Student: How can a small binder hold on to a surface where greasy side chains lie among charged and polar ones? Burying the first kind helps, but burying the second without partners is costly.

The target is a bacterial purine nucleoside phosphorylase: MWIDYSKKIDIKNLNIIFNTDNQLPSLGSNTIVSMGQTHSNNVNVIEGSSSKIYQSTDALFTSNKNIALEIKVADCMPIFLFDKKSSFFGVIHAGWRGLADGIIENSIELLKEKHFELDDAEVFIGPSISQKNFEVQSDVMSYFDSKFSIVKDEKIFLSLQKVAIDKFASYGIFNITNINECTHDNLNYHSYRRNKTDKRMKGWIYYNE

The starting design is a 66-residue minibinder: QPRYDMTPETVRKLVRAFARGEISEEQLIEQVEILMSKPVEEPGMTIDEIVALGQEVVEEVKAEQQ

Predicted complex (target, then binder):
């Protein structure tokens, strides 16, 4: 199933799309670059397309509009970060471990180090596990403020999305679109929490020519 | 009076973004819900301090747009 979020971000020529069935998009001349995701806090900024896979990497950013960035998920957040002036774009694979280890902070600090302006930064949080389905124990909660959780029937439920939104807000990035589509509840989506599947959805961020 | 995990800098930035149309009302509400979900000790801002500063920022933006 194809899912096109491009209208949700309303940026000329910028696209965010997903496929749930491992189908590849037809991107014309764009080169797809992907990540060997390990739930790390490792971030790379890429300038060319010399490598198609960045191993041990959970976030990628570029200013090269000939590159399409790929992410795979099945409950962890696919976070897309870009700016209105089209000076950069990127993707962050963020589960609880990456969030706790500072993947968002590392992404923002690397963009600042590379002299990208973040005043016009926008965030899109794609399909991921919702709070009501993300029961956690005290070991995971030890990394997060209780304000990101709720207690229901003596169980603790963490919002990965609220954690991410708070982290971006601490950097003055408030333009965040959270689609609130749960991978666990939507049976067309893959969810590790639902059935321990090895299957993943794929997402891409890219500019049209 | 309860205090919330907001700084004057955060209030100014958030309210300016909204008043200038850079973020929607829905985005503003989502940010506020997170920031005001749990009272904190000092430092923090009371609701009266947040509202007063927010109103000041709205007037500043209106003056800039004349």
């Amino acid at each position: 199933m194809w899912i096109d979020y491009s209208k949700k971000i309303d940026i000329k020529n910028l696209n965010i799309i997903f496929n749930t069935d491992n189908q590849l998009p037809s991107l014309g001349s764009n080169t797809i670059v992907s990540m060997g995701q390990t739930h790390s806090n490792n971030v790379n900024v890429i300038e060319g397309s010399s490598s198609k896979i960045y191993q041990s990497t959970d976030a990628l950013f570029t200013s090269n509009k000939n590159i399409a960035l790929e992410i795979k998920v099945a409950d962890c957040m696919p976070i897309f970060l870009f700016d209105k002036k089209s000076s950069f774009f990127g993707v962050i694979h963020a589960g609880w471990r990456g969030l706790a280890d500072g993947i968002i902070e590392n992404s923002i600090e690397l963009l600042k180090e590379k002299h990208f302006e973040l005043d016009d930064a926008e965030v899109f949080i794609g399909p991921s596990i919702s709070q009501k389905n993300f029961e956690v124990q005290s070991d995971v909660m030890s990394y997060f403020d209780s304000k990101f959780s709720i207690v229901k029937d003596e169980k603790i439920f963490l919002s990965l999305q609220k954690v991410a939104i708070d982290k971006f807000a601490s950097y003055g990035i408030f333009n965040i679109t959270n689609i609130n589509e749960c991978t666990h509840d939507n049976l067309n989506y893959h969810s590790y929490r639902r059935n321990k599947t090895d299957k993943r959805m794929k997402g891409w961020i890219y500019y049209n020519e | 009076q309860p205090r919330y995990d907001m700084t004057p800098e955060t209030v100014r930035k958030l309210v300016r973004a909204f008043a200038r149309g850079e973020i929607s009302e829905e985005q503003l509400i989502e940010q506020v819900e997170i920031l005001m979900s749990k009272p904190v000790e000092e430092p923090g801002m009371t609701i009266d301090e947040i509202v007063a500063l927010g109103q000041e920022v709205v007037e500043e933006v209106k003056a800039e747009q004349q």

Tutor: We can weigh that balance variant by variant, comparing each with the baseline, the best design so far. Every structure here is computed, and every statement about binding is a prediction from the modelled interface, not a measurement.

Student: What does D5Q do, in a binder loop?

Tutor: The start has no reliable docked position, so Asp5 has no known partner. Predicted binding is weaker. The variant is equally unplaced, leaving no contacts to explain why.

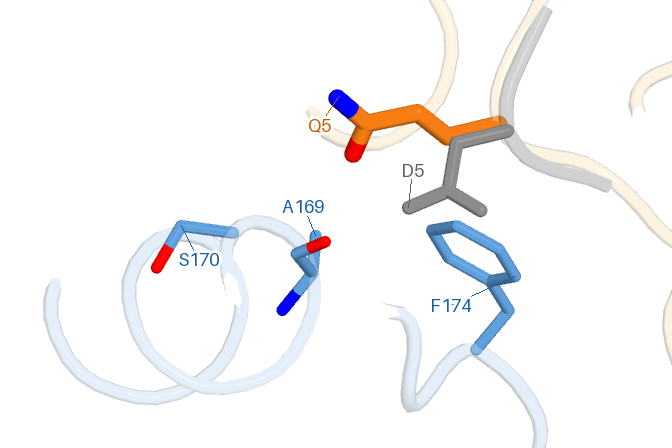
D5Q, superposed near target Ala169, Ser170 and Phe174, with the old side chain gray, the new orange and target residues blue. Only one of the repeated predictions is pictured each time, with dashes for its possible hydrogen bonds; a bond that most other predictions lack is treated as absent in the text.

Student: And I23S/Q31M/I34Q, one loop mutation and two in helix 2?

Tutor: Those residues also lack assignable contacts. Predicted affinity falls, no definite pose emerges, and the three effects cannot be separated.

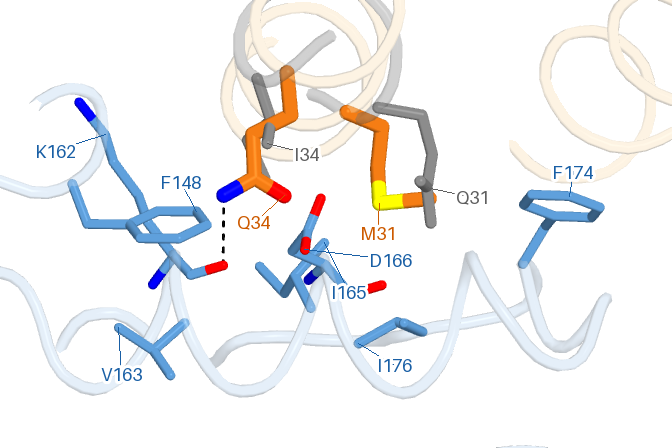
I34Q and Q31M near target Lys162, Ile165, Asp166 and Phe174.

Student: What about E22T/I23S/K38F, all in loops of that same unplaced binder?

Tutor: It is predicted to bind more weakly. The docking stays uncertain, so the cause does too.

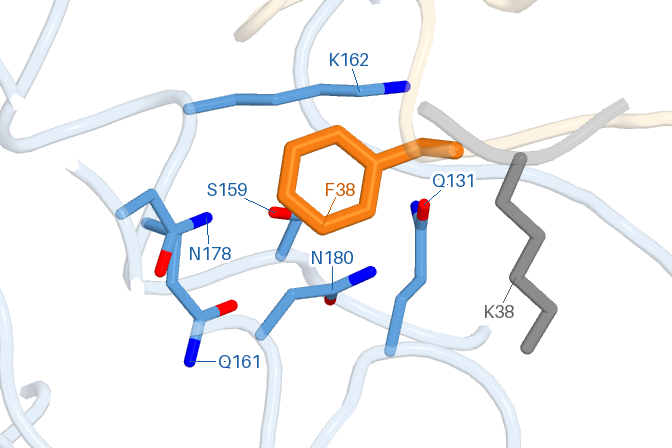
K38F, superposed near target Gln161, Lys162 and Asn178.

Student: I34V removes just one carbon from helix 2, where Ile34 has no established contacts. What happens?

Tutor: Predicted binding is stronger, and a credible pose appears. Binder Val34 rests against Lys162, Ile165 and Asp166 on a target helix. Valine remains nonpolar and branched, so perhaps its smaller size lets the two helices sit together. This becomes the baseline.

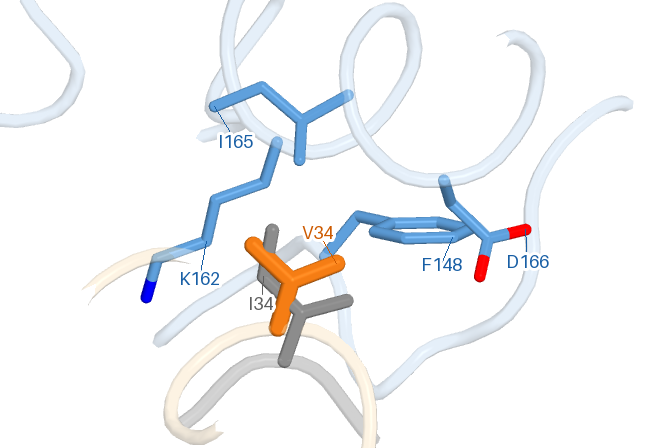
I34V beside target Phe148, Lys162, Ile165 and Asp166.

Student: How does K13R/E22S/L35V fare? Binder Lys13, in helix 1, lies against target Phe174. The backbone of binder Glu22 hydrogen-bonds to target Asn175, and binder Leu35 grazes target Asp166 and Ala169.

Tutor: Predicted affinity falls sharply, and the pose becomes unreliable. Reshaping two contacting side chains may spoil the fit, but no single mutation can be blamed.

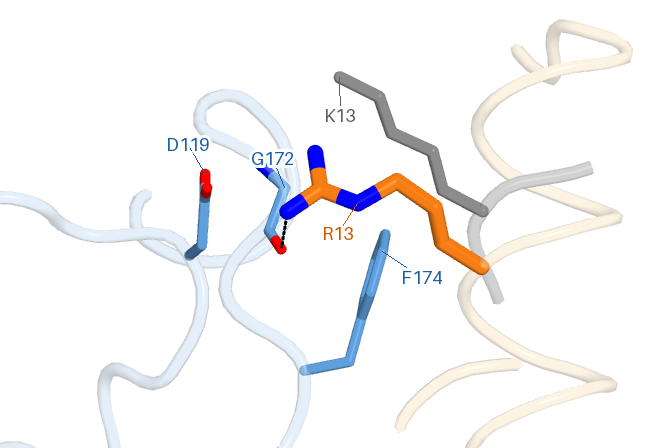
K13R near target Asp119, Gly172 and Phe174.

Student: What of E30T? Glu30, in binder helix 2, leans on target Ile165 and Asn178 and hydrogen-bonds to the latter.

Tutor: The variant is predicted to bind much more weakly, with no dependable pose. Threonine is probably too short to lie across the isoleucine and still reach the asparagine's amide.

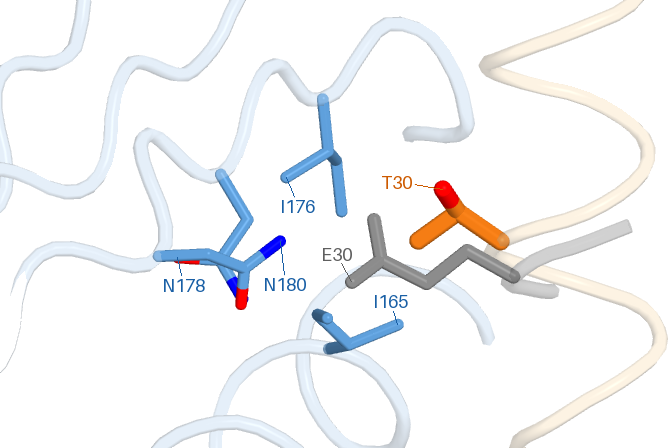
E30T near target Ile165, Ile176, Asn178 and Asn180.

Student: Binder Asp5 now forms a salt bridge with target Lys147. What does D5N do?

Tutor: Predicted binding is weaker, and the docking turns uncertain. Asparagine keeps the size but drops the charge, so lost attraction to the lysine may matter in this baseline.

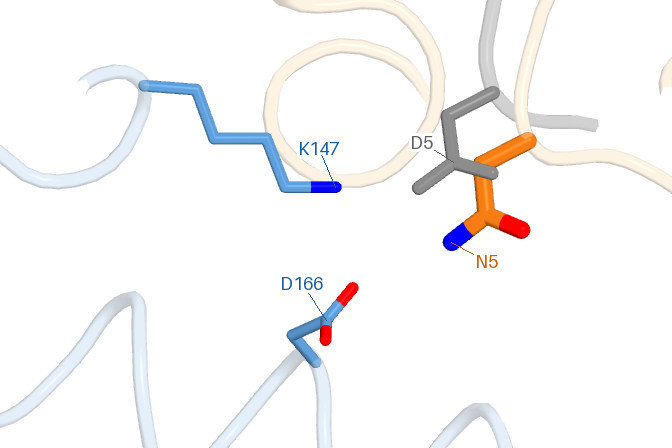
D5N near target Lys147 and Asp166.

Student: And E22P/I23D/S37A? In the binder's loops, Glu22 makes its backbone bond to target Asn175, Ile23 nestles against target Phe174 and Asn175, and Ser37 brushes target Lys147.

Tutor: Predicted affinity falls steeply, without a trustworthy pose. Proline constrains the backbone, and aspartate puts a charge where an aromatic ring had a greasy partner. Either could hurt, though neither is tested alone.

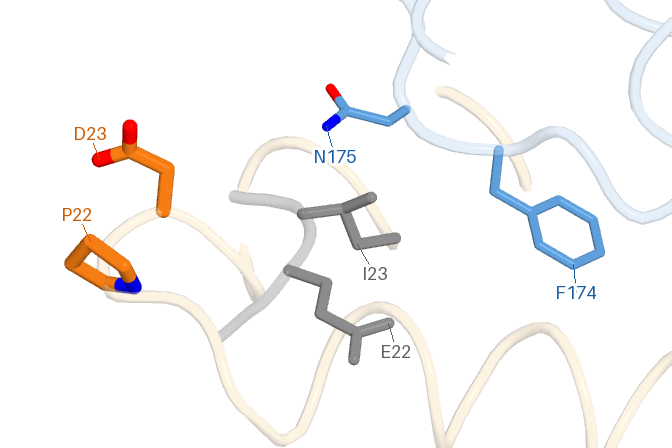
I23D and E22P, overlaid on the baseline pose near target Phe174 and Asn175.

Student: E30R puts a long, positive side chain where binder Glu30 meets target Ile165 and Asn178. How does that compare?

Tutor: Predicted binding is much weaker, and no clear pose survives. Length alone seems insufficient. Arginine's tip donates hydrogen bonds whereas glutamate's accepts them, which may be what the asparagine requires here.

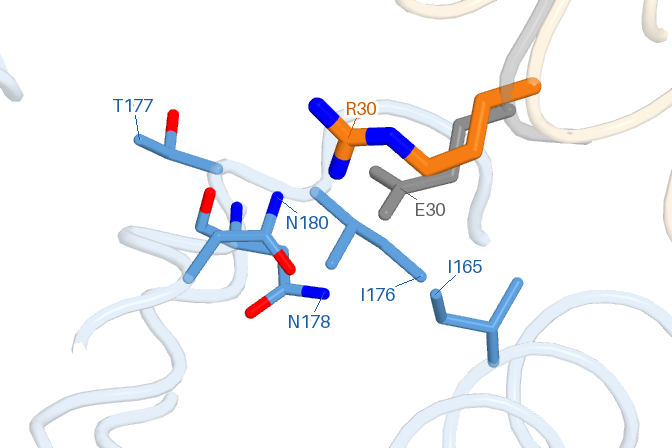
E30R, overlaid on the baseline pose near target Ile165, Thr177 and Asn178.

Student: What about Q31V? Gln31, in binder helix 2, presses on target Phe174.

Tutor: This variant is predicted to bind much more tightly and becomes the baseline. Val31 only lightly touches target Ile165, Ala169, Phe174 and Ile176. Elsewhere, binder Gln27 gains a hydrogen bond to target Thr177, and binder Leu35 settles onto target Ala169. A compact nonpolar residue probably suits this greasy patch and lets its neighbors seat better. Binder Asp5 loses its salt bridge, so that link is evidently dispensable here.

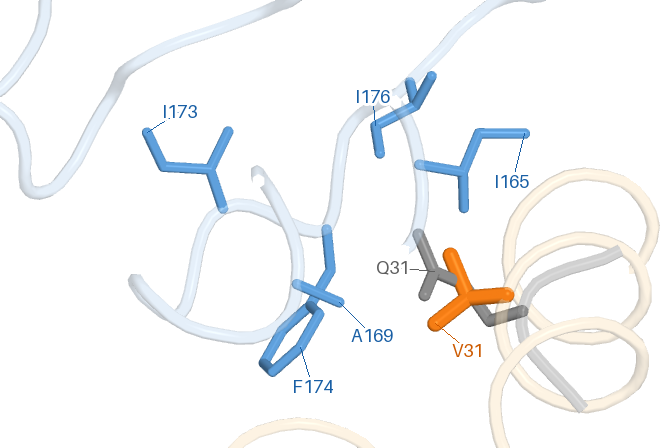
Q31V among target Ile165, Ala169, Phe174 and Ile176.

Student: And T10L/L28F/S37A? Thr10, in binder helix 1, skims target Phe174. Binder Leu28, in helix 2, has no lasting target contact, and binder Ser37 just reaches target Lys147.

Tutor: Predicted affinity rises, and all three mutations join the baseline. Leu10 now packs against the target's Phe174, and binder Lys13 gains a salt bridge to target Asp119. Binder Phe28 still has no steady partner, and Ala37 remains a glancing contact. Better coverage of the target's ring is a plausible reason, but the credit belongs to the set.

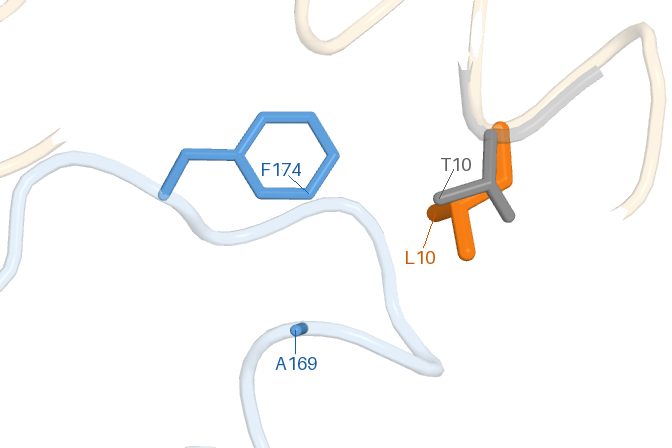
T10L beside target Ala169 and Phe174.

Student: E30W offers a broad ring in place of binder Glu30, which still contacts target Ile165 and hydrogen-bonds to Asn178. What follows?

Tutor: Predicted affinity falls a long way. Trp30 lies against both target residues but makes no hydrogen bond. Binder Lys13 also loses its bridge to target Asp119, and binder Gln27 its bond to target Thr177. Packing apparently cannot replace the polar link, and the bulk may disturb the wider fit.

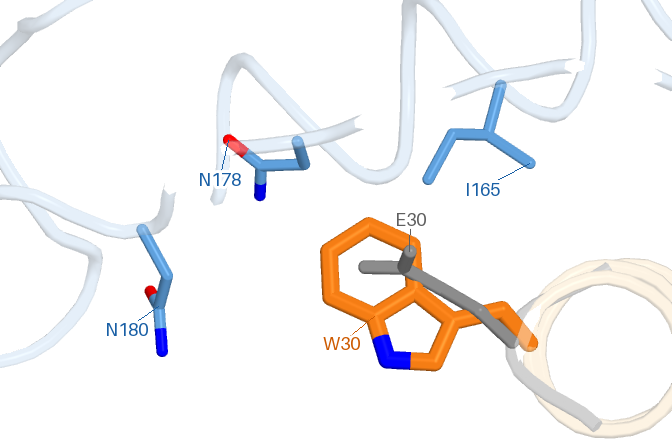
E30W beside target Ile165, Asn178 and Asn180.

Student: What does V34D do, where binder Val34 sits against target Lys162, Ile165 and Asp166?

Tutor: It is predicted to bind far more weakly and has no settled pose. Although the lysine might offer a partner, the new carboxylate would also face a nonpolar isoleucine and a like-charged aspartate, probably a poor exchange.

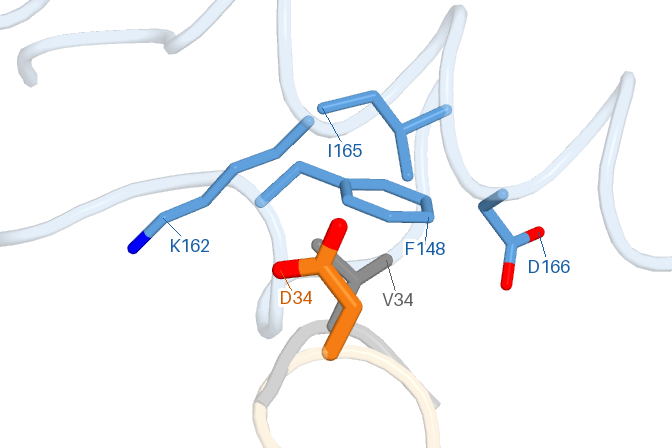
V34D near target Phe148, Lys162, Ile165 and Asp166.

Student: And L35N, at the helix 2 position where the binder covers target Ala169?

Tutor: Predicted binding is much weaker, and the binder shifts. Asn35 hydrogen-bonds to the target backbone at Phe174 and Ile176. Binder Gln27 trades its bonds to target Asn175 and Ile176 for bonds to Asp166, while binder Leu10 picks up the contact with target Asn175 that binder Ile23 loses. The amide seems to favor a different arrangement, whose new hydrogen bonds do not repay the lost fit.

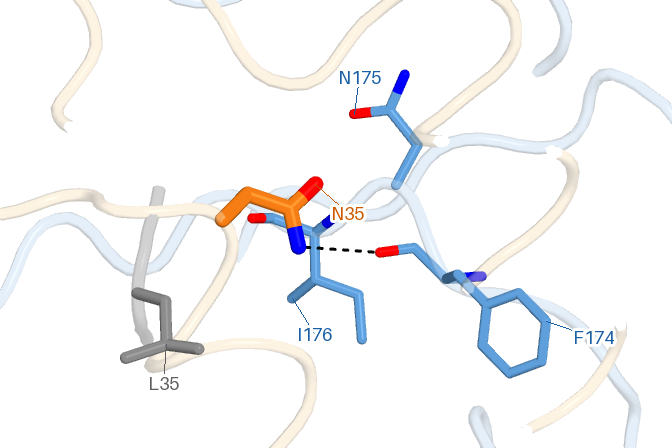
L35N, superposed near target Phe174, Asn175 and Ile176.

Student: What about Q27L/E30L/K38R? Binder Gln27 hydrogen-bonds to target Asn175, Thr177 and the backbone of Ile176, against which it also rests. Binder Glu30 holds target Ile165 and Asn178. Binder Lys38 forms a salt bridge with target Asp145, hydrogen-bonds to Ser146 and lies along Lys147.

Tutor: Predicted affinity falls heavily, and the pose is no longer reliable. Leucine side chains cannot hydrogen-bond, so the target strand probably loses its polar partners. The arginine's share cannot be separated out.

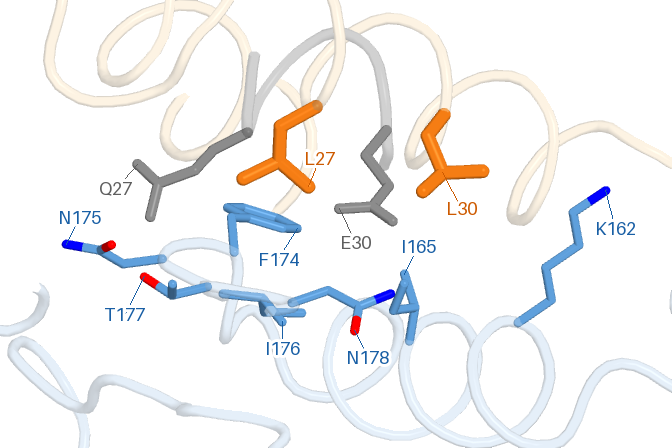
Q27L and E30L near target Ile165, Asn175, Ile176, Thr177 and Asn178.

Student: Which design comes out best overall?

Tutor: The one carrying T10L/L28F/Q31V/I34V/S37A. It has a confidently modelled interface and is predicted to bind much more tightly than the start.

Its sequence is: QPRYDMTPELVRKLVRAFARGEISEEQFIEVVEVLMAKPVEEPGMTIDEIVALGQEVVEEVKAEQQ

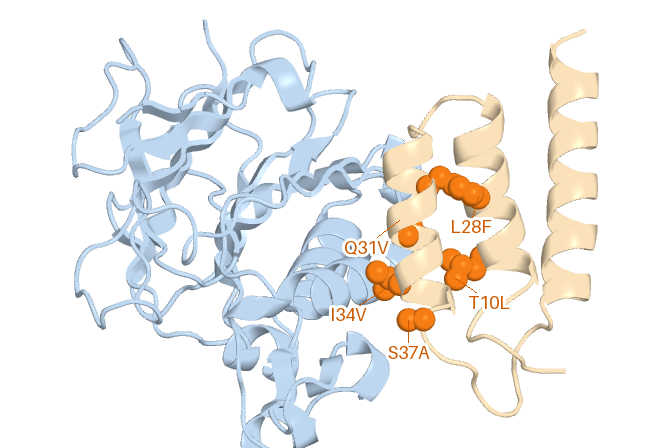
The final complex, with the target pale blue, the binder pale orange and side chains that differ from the start as orange spheres.

Student: So what does this target want from a binder?

Tutor: The predictions favor a close-fitting nonpolar center with matched polar groups around it. Binder Leu10, Leu14 and Ile23 gather around target Phe174, and binder Leu35 covers target Ala169. Compact valines suit binder positions 31 and 34, near target Ile165, and each has support from a single mutation.

Around that center, binder Gln27 and Glu30 supply hydrogen bonds to the target stretch from Asn175 to Asn178. Glutamate at 30 outperforms every replacement tried. Binder Lys13 and Lys38 pair with target Asp119 and Asp145, although neither is tested alone.

The predictions argue against a negative charge at binder position 34, an amide at 35, and giving up the hydrogen bond at 30 for more bulk. A new contact appears to help only when the rest of the interface can keep its fit.